# Editing a minibinder against gliding motility protein GldC

The target is gliding motility protein GldC from Saprospirales.

Target sequence: MGNSKKNDYITLEIELDDKKMPSKINWSASGQRNEEAQSDEVKAFFLTMFDAKSRDTLEIDLWTTKMQIIEMDRFVFQSLNALTKLYIRSTNNRQLAEQMQQFVQYFGQKTEIIK

Starting binder sequence: ESRIEIARQLVEALEARDDARFREILREYGLPEEVYEVVSQFPPNLRAVIFLALLSSDNYRKILALLRSGNSIRIRIRLDSGGEAEFEVEISAN

Predicted complex (target, then binder):
Amino acid sequence: MGNSKKNDYITLEIELDDKKMPSKINWSASGQRNEEAQSDEVKAFFLTMFDAKSRDTLEIDLWTTKMQIIEMDRFVFQSLNALTKLYIRSTNNRQLAEQMQQFVQYFGQKTEIIK
Amino acid sequence: ESRIEIARQLVEALEARDDARFREILREYGLPEEVYEVVSQFPPNLRAVIFLALLSSDNYRKILALLRSGNSIRIRIRLDSGGEAEFEVEISAN
Repeated sequence: MGNSKKNDYITLEIELDDKKMPSKINWSASGQRNEEAQSDEVKAFFLTMFDAKSRDTLEIDLWTTKMQIIEMDRFVFQSLNALTKLYIRSTNNRQLAEQMQQFVQYFGQKTEIIK
Repeated sequence: ESRIEIARQLVEALEARDDARFREILREYGLPEEVYEVVSQFPPNLRAVIFLALLSSDNYRKILALLRSGNSIRIRIRLDSGGEAEFEVEISAN
């Protein structure tokens, strides 16, 4: 049985400043503990959805006004690496995944995440 | 006609500055031209979310009013609905 609370959502709460720019993003997931669940702050997210009917992708990508360029470099680097892993796991296309990994390494070197 | 694809087309039309196509999509889905003016006040990265909110509501005029005064957006992705993910957007004012 375990946790019986069944509001099974990932929730992103985006606050906007007076210029309609994202100023704060909190996320939470349902799955209550004995204590109050707290939301956690993030500075960015990248959400993509492949529509089953149209077979096209919609991207929702937001970052707050506090996101620094060096943080964006790290976020993008880690996201590219995750996409490379997704691609090999889902397609087994080793040749193209290796090319993707080469670019990820190049990106990390140019942004000085990999030294 | 999935809401995701319609939102994508609206974003694409704005990015291409194709006003005729944008207005045609609005007419097809019963949205007023006011949408253009309201959405243009937001940064580009929020427009997809706003279109999904407008397309998911039974009362787009309430959404438009909230967009003019609201200061928060909630996105919910339902995880355990029998393997079917649901995407919800809510706009609110404080």

All structures and outcomes here are computational predictions, judged at the binding interface rather than measured.

## Glu1 to Asp, Phe42 to Val, Arg74 to Leu and Leu79 to Asp

How do these binder edits affect affinity? Predicted affinity falls sharply, and no reliable pose emerges. In the starting binder's first strand, Arg74 forms a salt bridge with target Glu13, and Leu79 rests against target Asp8 and Ile10. Losing that bridge and placing an acid beside target Asp8 could both hurt, but neither edit is isolated.

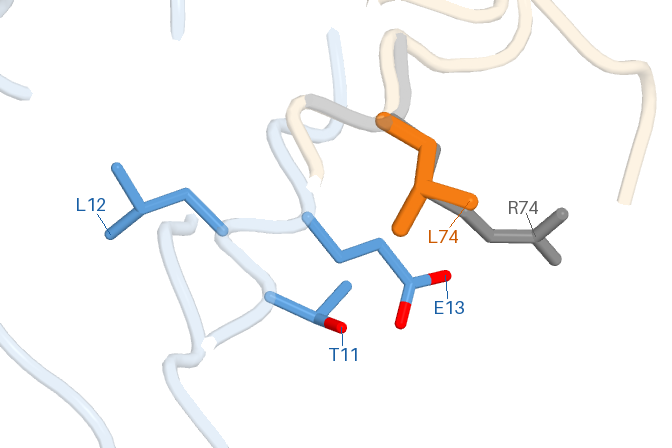
Arg74 to Leu, with the old side chain gray, the new one orange, and target Thr11, Leu12 and Glu13 blue. These views use one predicted model apiece and draw its polar contacts as dashes; only those that persist from model to model count as bonds in the text.

## Ala85 to Val

Would this edit compromise the binder's hold? Unlikely; the predicted hold stays about the same. Neither side chain at this second-strand position makes steady contact with the target. The starting design remains the current lead.

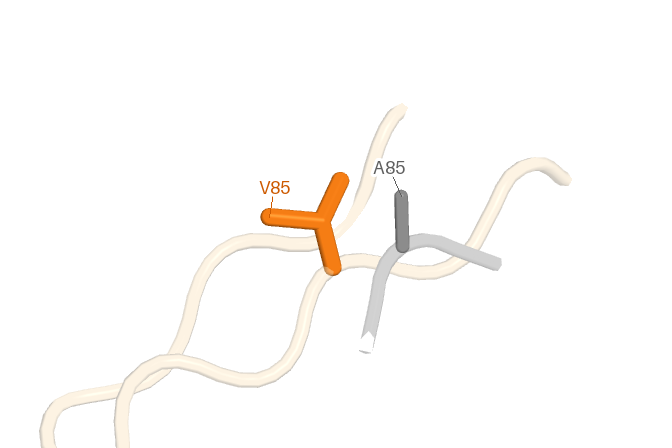
Ala85 to Val, with no target residue close enough to draw.

## Ile4 to Phe and Arg74 to Pro

Does this pair undermine what the current lead does well? Yes, predicted binding is far worse, with no dependable pose. Ile4, in the first helix, normally meets target Leu58, where phenylalanine may be too bulky. Proline removes the salt bridge to target Glu13 and, lacking a backbone NH, may also disrupt the strand.

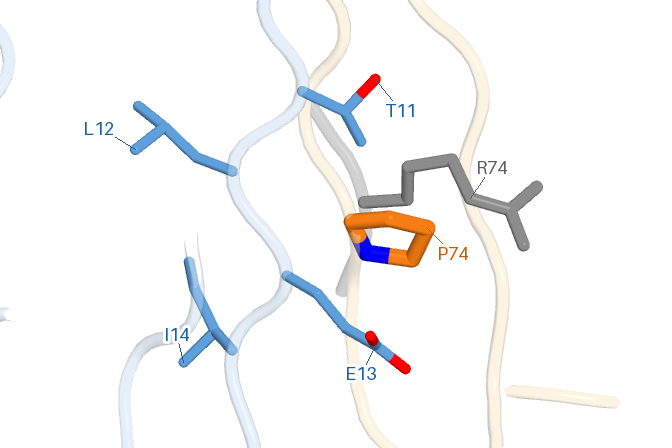
Arg74 to Pro beside target Thr11, Leu12, Glu13 and Ile14.

## Pro43 to Asp, Asn71 to Ala, Ile73 to Leu and Asp80 to Asn

Would the binder bind better or worse after these edits? Worse, by prediction, and its placement becomes uncertain. In the current lead, Pro43 lies against target Lys20 and Met21, while Asn71 and Ile73 pair backbones with target Leu16 and Ile14. Altered loop packing or a weaker strand preference could be responsible.

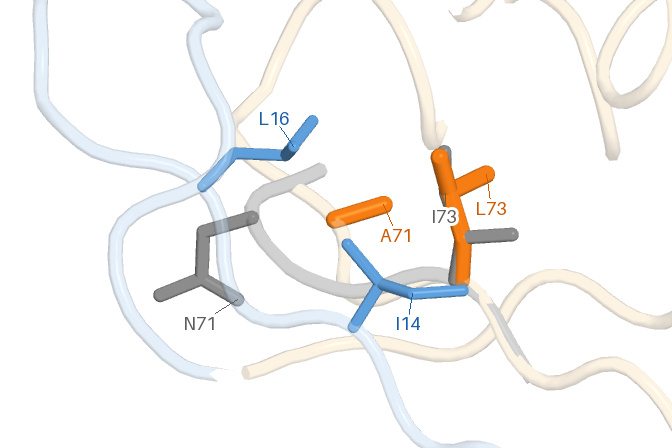
Ile73 to Leu and Asn71 to Ala beside target Ile14 and Leu16.

## Leu79 to Ile

Would this edit be a gain or a loss for binding? A predicted gain, and the design becomes the current lead. Leu79 pairs its backbone with target Asp8, whereas Ile79 pairs with target Ile10 and touches target Leu47.

The strand pairing, or register, slides by two residues: binder Ile73 now pairs with target Leu16, and binder Ile75 with target Ile14. Isoleucine branches close to the backbone and suits strands, which may favor this arrangement.

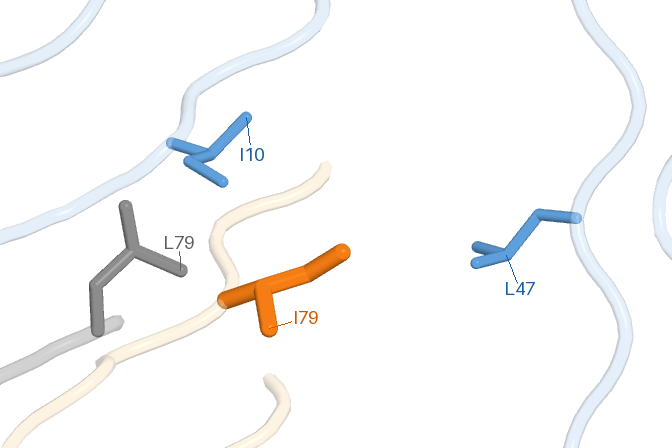
Leu79 to Ile near target Ile10 and Leu47, with the old binder laid onto the new pose.

## Ile77 to Leu and Arg78 to Lys

What do these edits do to affinity? Computed affinity decreases. Leu77 keeps the backbone bond to target Leu12 and extends its packing from target Ile14 to Leu12 and Phe45. Lys78 meets target Tyr9, as arginine does. The contacts do not explain the loss.

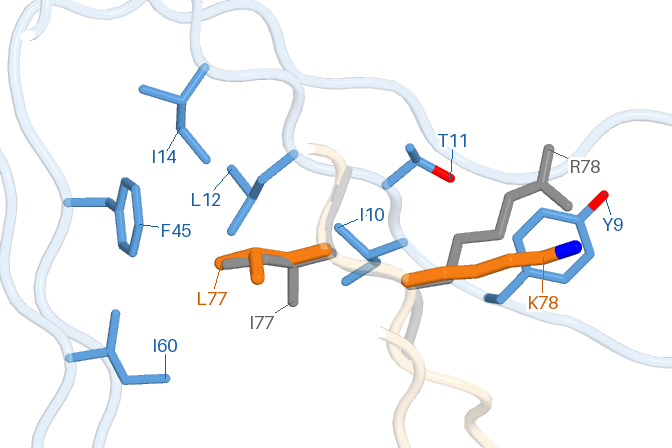
Ile77 to Leu and Arg78 to Lys near target Tyr9, Leu12, Ile14 and Phe45.

## Phe42 to Asp and Arg78 to Ile

Is this pair likely to compromise the binder's hold? Yes, the modelled hold weakens. Loop residue Phe42 leans on target Leu16 and Lys20, but aspartate only grazes Lys20. Since Ile78 still meets target Tyr9, lost aromatic packing is the more obvious suspect, though either edit could contribute.

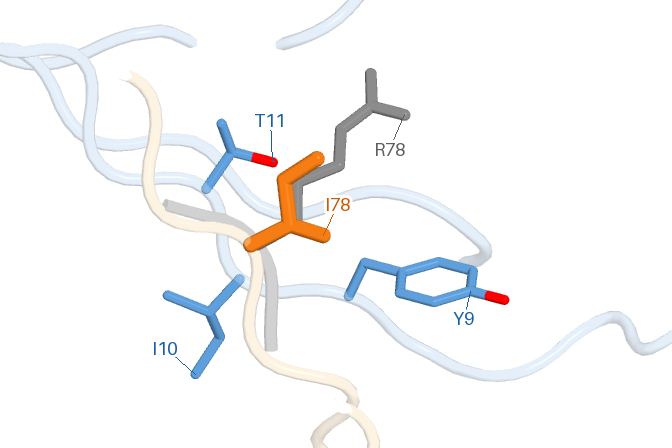
Arg78 to Ile beside target Tyr9, Ile10 and Thr11.

## Ser81 to Pro and Phe87 to Val

Do these edits undermine the current lead? Yes, predicted binding suffers. Loop residue Ser81 hydrogen-bonds to the backbone of target Asp8. Proline, which cannot donate such bonds, touches target Lys6 instead, and the strand slips back toward its starting register. Val87 retains contact with target Met49, although its smaller size may also matter.

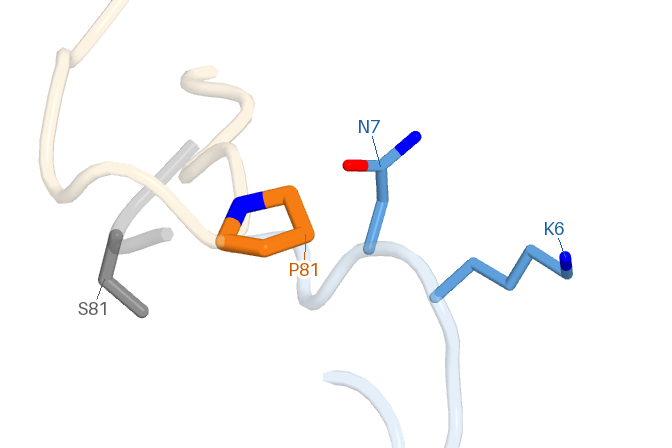
Ser81 to Pro near target Lys6 and Asn7, with the old binder laid onto the new pose.

## Arg74 to Glu and Arg76 to Asn

Would binding be better or worse with this pair? Far worse, by prediction, with no convincing pose. Both arginines form salt bridges with target Glu13 in the current lead. Removing both positive charges and adding a negative one probably turns attraction into repulsion.

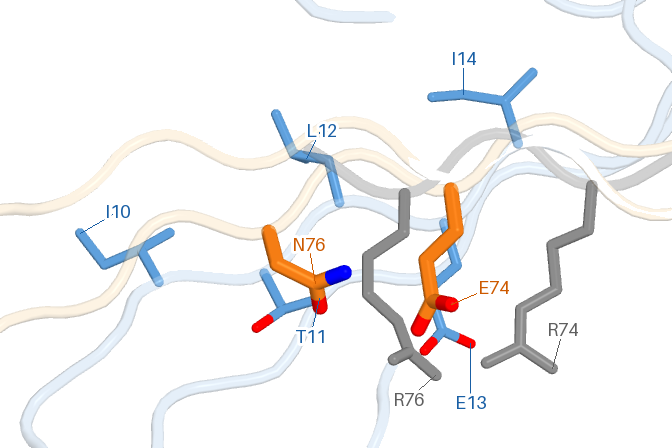
Arg74 to Glu and Arg76 to Asn near target Thr11 and Glu13, with the variant laid onto the earlier pose.

## Ala48 to His

Is this edit a gain or a loss for binding? A computed loss. Ala48, in the fourth helix, hardly reaches target Leu58 and Glu59. Histidine does settle against Leu58, but the pose shifts: binder Arg8 loses that same leucine, and binder Glu5 loses target Ser54. The larger ring may displace the first helix.

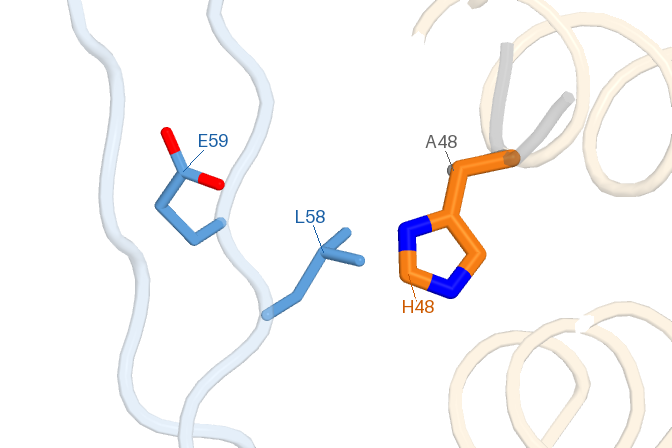
Ala48 to His beside target Leu58 and Glu59.

## Arg8 to Phe, Asn45 to Val, Ile77 to Tyr and Asp80 to Val

How does affinity respond to these edits? It is predicted to drop steeply, and the binder cannot be placed reliably. Phenylalanine cannot keep Arg8's salt bridge to target Asp56, nor valine Asn45's hydrogen bond to the backbone of target Asp61. Tyrosine may also crowd the spot where Ile77 meets target Ile14. Their separate effects are unknown.

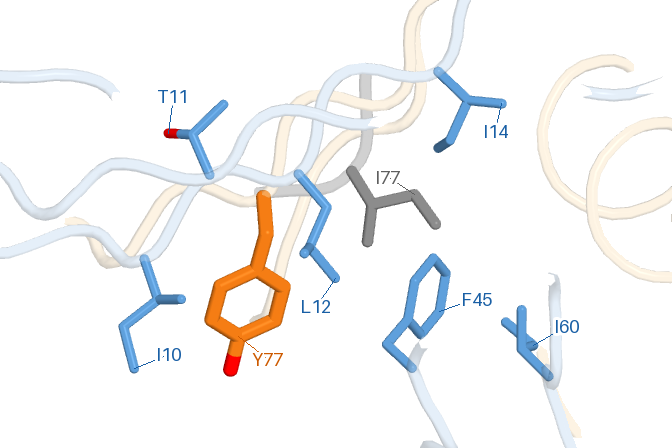
Ile77 to Tyr near target Leu12, Ile14, Phe45 and Ile60, with the variant laid onto the earlier pose.

## Asp80 to Tyr

Would this edit loosen the binder's hold? Yes, the predicted hold is far weaker. Asp80, at the end of the first strand, only brushes target Asp8 and Tyr9. Tyrosine lies against target Asn7, and the strand moves back toward its starting register. The ring may fit poorly here, but the contacts do not explain so large a loss.

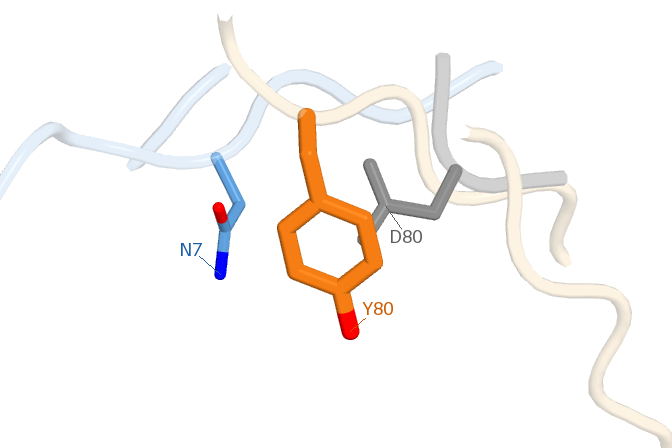
Asp80 to Tyr beside target Asn7, with the old binder laid onto the new pose.

## Pro43 to Asp

Does this edit undermine the current lead's strengths? Yes, modelled binding worsens. Proline rests on target Lys20 and Met21; aspartate makes a backbone bond to Lys20 and touches target Met21 and Pro22. The pose shifts, however, and binder Asn45 trades target Asp61 and Leu62 for Trp63. Proline's rigidity may help position this loop and the following helix.

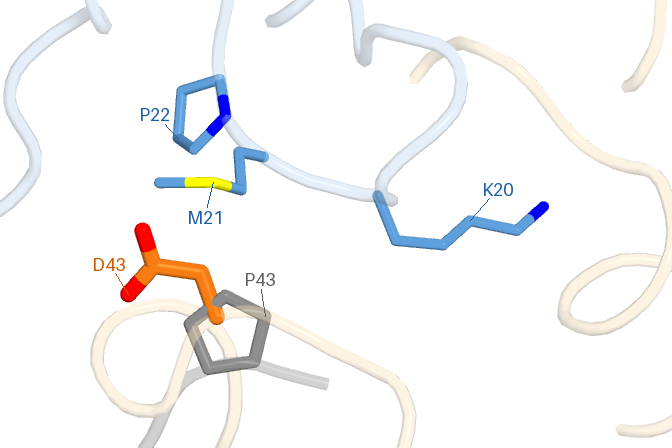
Pro43 to Asp beside target Lys20, Met21 and Pro22.

## Gly70 to Ala and Arg78 to Phe

Would the binder bind better or worse after this pair? Better, by prediction, and both edits carry forward. Unlike glycine, loop residue Ala70 hydrogen-bonds through its backbone to target Lys20. Phe78 keeps the contact with target Tyr9, plausibly benefiting from ring-to-ring packing, but neither edit can be credited alone.

The pose shifts, and binder Asn71 again pairs with target Leu16. That starting register also appears in losing designs, so register alone does not decide the outcome.

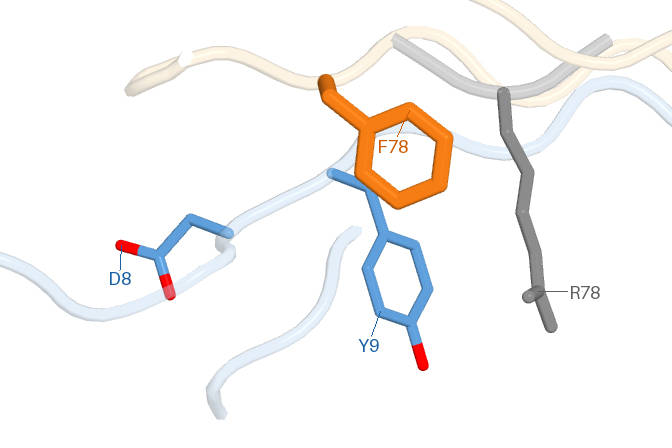
Arg78 to Phe near target Asp8 and Tyr9, with the old binder laid onto the new pose.

## Arg68 to Lys and Arg76 to Asn

Would these edits bring a gain or a loss? A predicted loss. Arg68, in the fifth helix, bonds through its backbone to target Lys20, which Lys68 scarcely touches. Asn76 preserves the hydrogen bond to target Thr11 but gives up packing against target Tyr9, perhaps because it is too short.

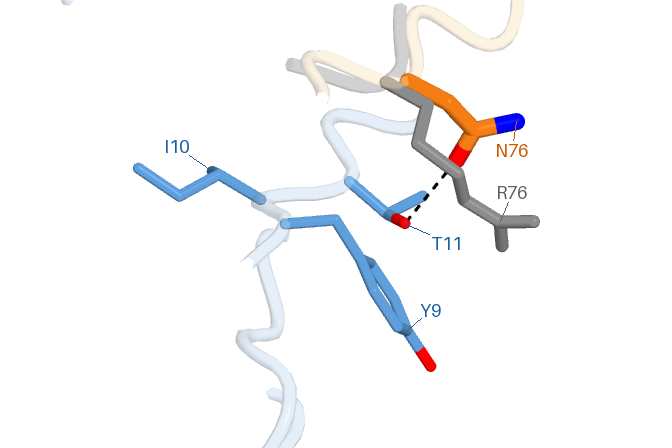
Arg76 to Asn beside target Tyr9, Ile10 and Thr11.

## Ser2 to Thr, Gln41 to Glu, Asn71 to Ile and Ile75 to Met

What effect do these edits have on affinity? Predicted affinity increases, making this design the current lead. Thr2 keeps serine's hydrogen bond to target Asp51 and adds packing against target Asp51 and Lys53. Met75 keeps the backbone pairing with target Leu12, while its side chain meets target Ile60 instead of Ile14.

Ile71 still pairs with target Leu16, and Glu41 stays peripheral. Threonine's extra methyl and methionine's flexible reach may help, but the gain belongs to the whole set.

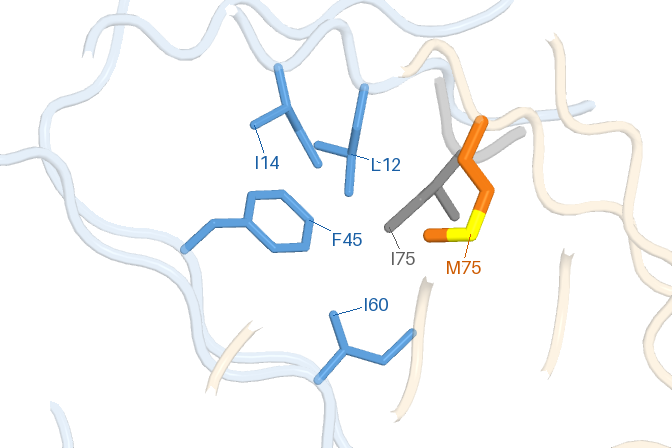
Ile75 to Met among target Leu12, Ile14, Phe45 and Ile60.

## Glu5 to Ala and Glu84 to Asp

Would this pair compromise the binder's hold? Unlikely; the computed hold is similar, and the current lead stands. Ala5 loses a hydrogen bond to target Ser54 but removes a negative charge near target Asp56. The shorter Asp84 loses a salt bridge to target Lys53, while binder Arg8 gains a bond to the backbone of target Thr57. These changes may roughly cancel.

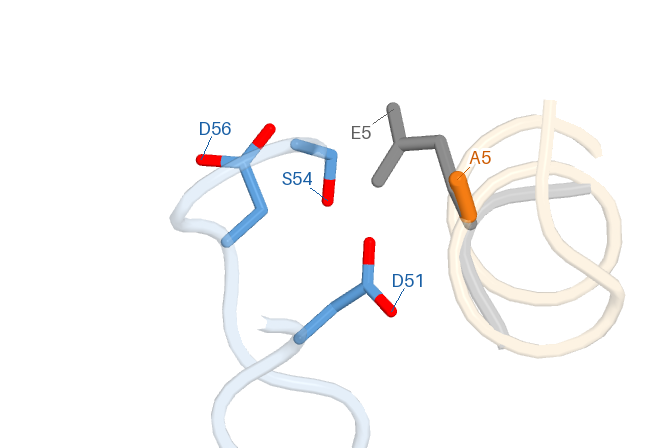
Glu5 to Ala near target Asp51, Ser54 and Asp56.

## What this target wants from a binder

The best design, predicted to bind far better than the start, carries Ser2 to Thr, Gln41 to Glu, Gly70 to Ala, Asn71 to Ile, Ile75 to Met, Arg78 to Phe and Leu79 to Ile.

Final binder sequence: ETRIEIARQLVEALEARDDARFREILREYGLPEEVYEVVSEFPPNLRAVIFLALLSSDNYRKILALLRSAISIRMRIFIDSGGEAEFEVEISAN

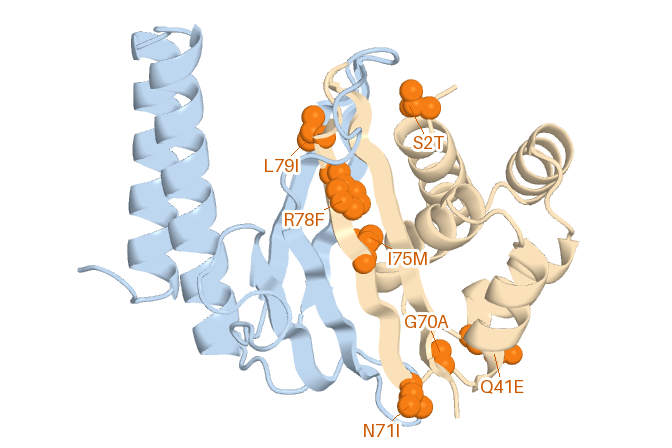
The final complex, with the target pale blue, the binder pale orange and side chains that differ from the start as orange spheres.

The predictions favor a binder strand whose positions 71, 73, 75 and 77 pair backbones with target Leu16, Ile14, Leu12 and Ile10, and the best design puts isoleucine or methionine at each. On the strand's other face, they favor Arg74 opposite target Glu13, the long Arg76 across target Thr11 and Tyr9, and possibly an aromatic ring at 78. Isoleucine is preferred to leucine at 79, although it has no steady target contact in the final pose.

Around the strand, the favored binder places Phe42 and Pro43 against the target's Lys20 loop, a small hydroxyl side chain at 2 beside target Asp51, Arg8 against target Asp56, and hydrophobic Ile4 and Leu52 on target Leu58.

The predictions disfavor aspartate at 43, histidine at 48 and tyrosine at 80, each of which loses despite making a new contact. They also disfavor designs that give up Arg74 or put proline in or beside the pairing strand, though those edits appear only in combination with others.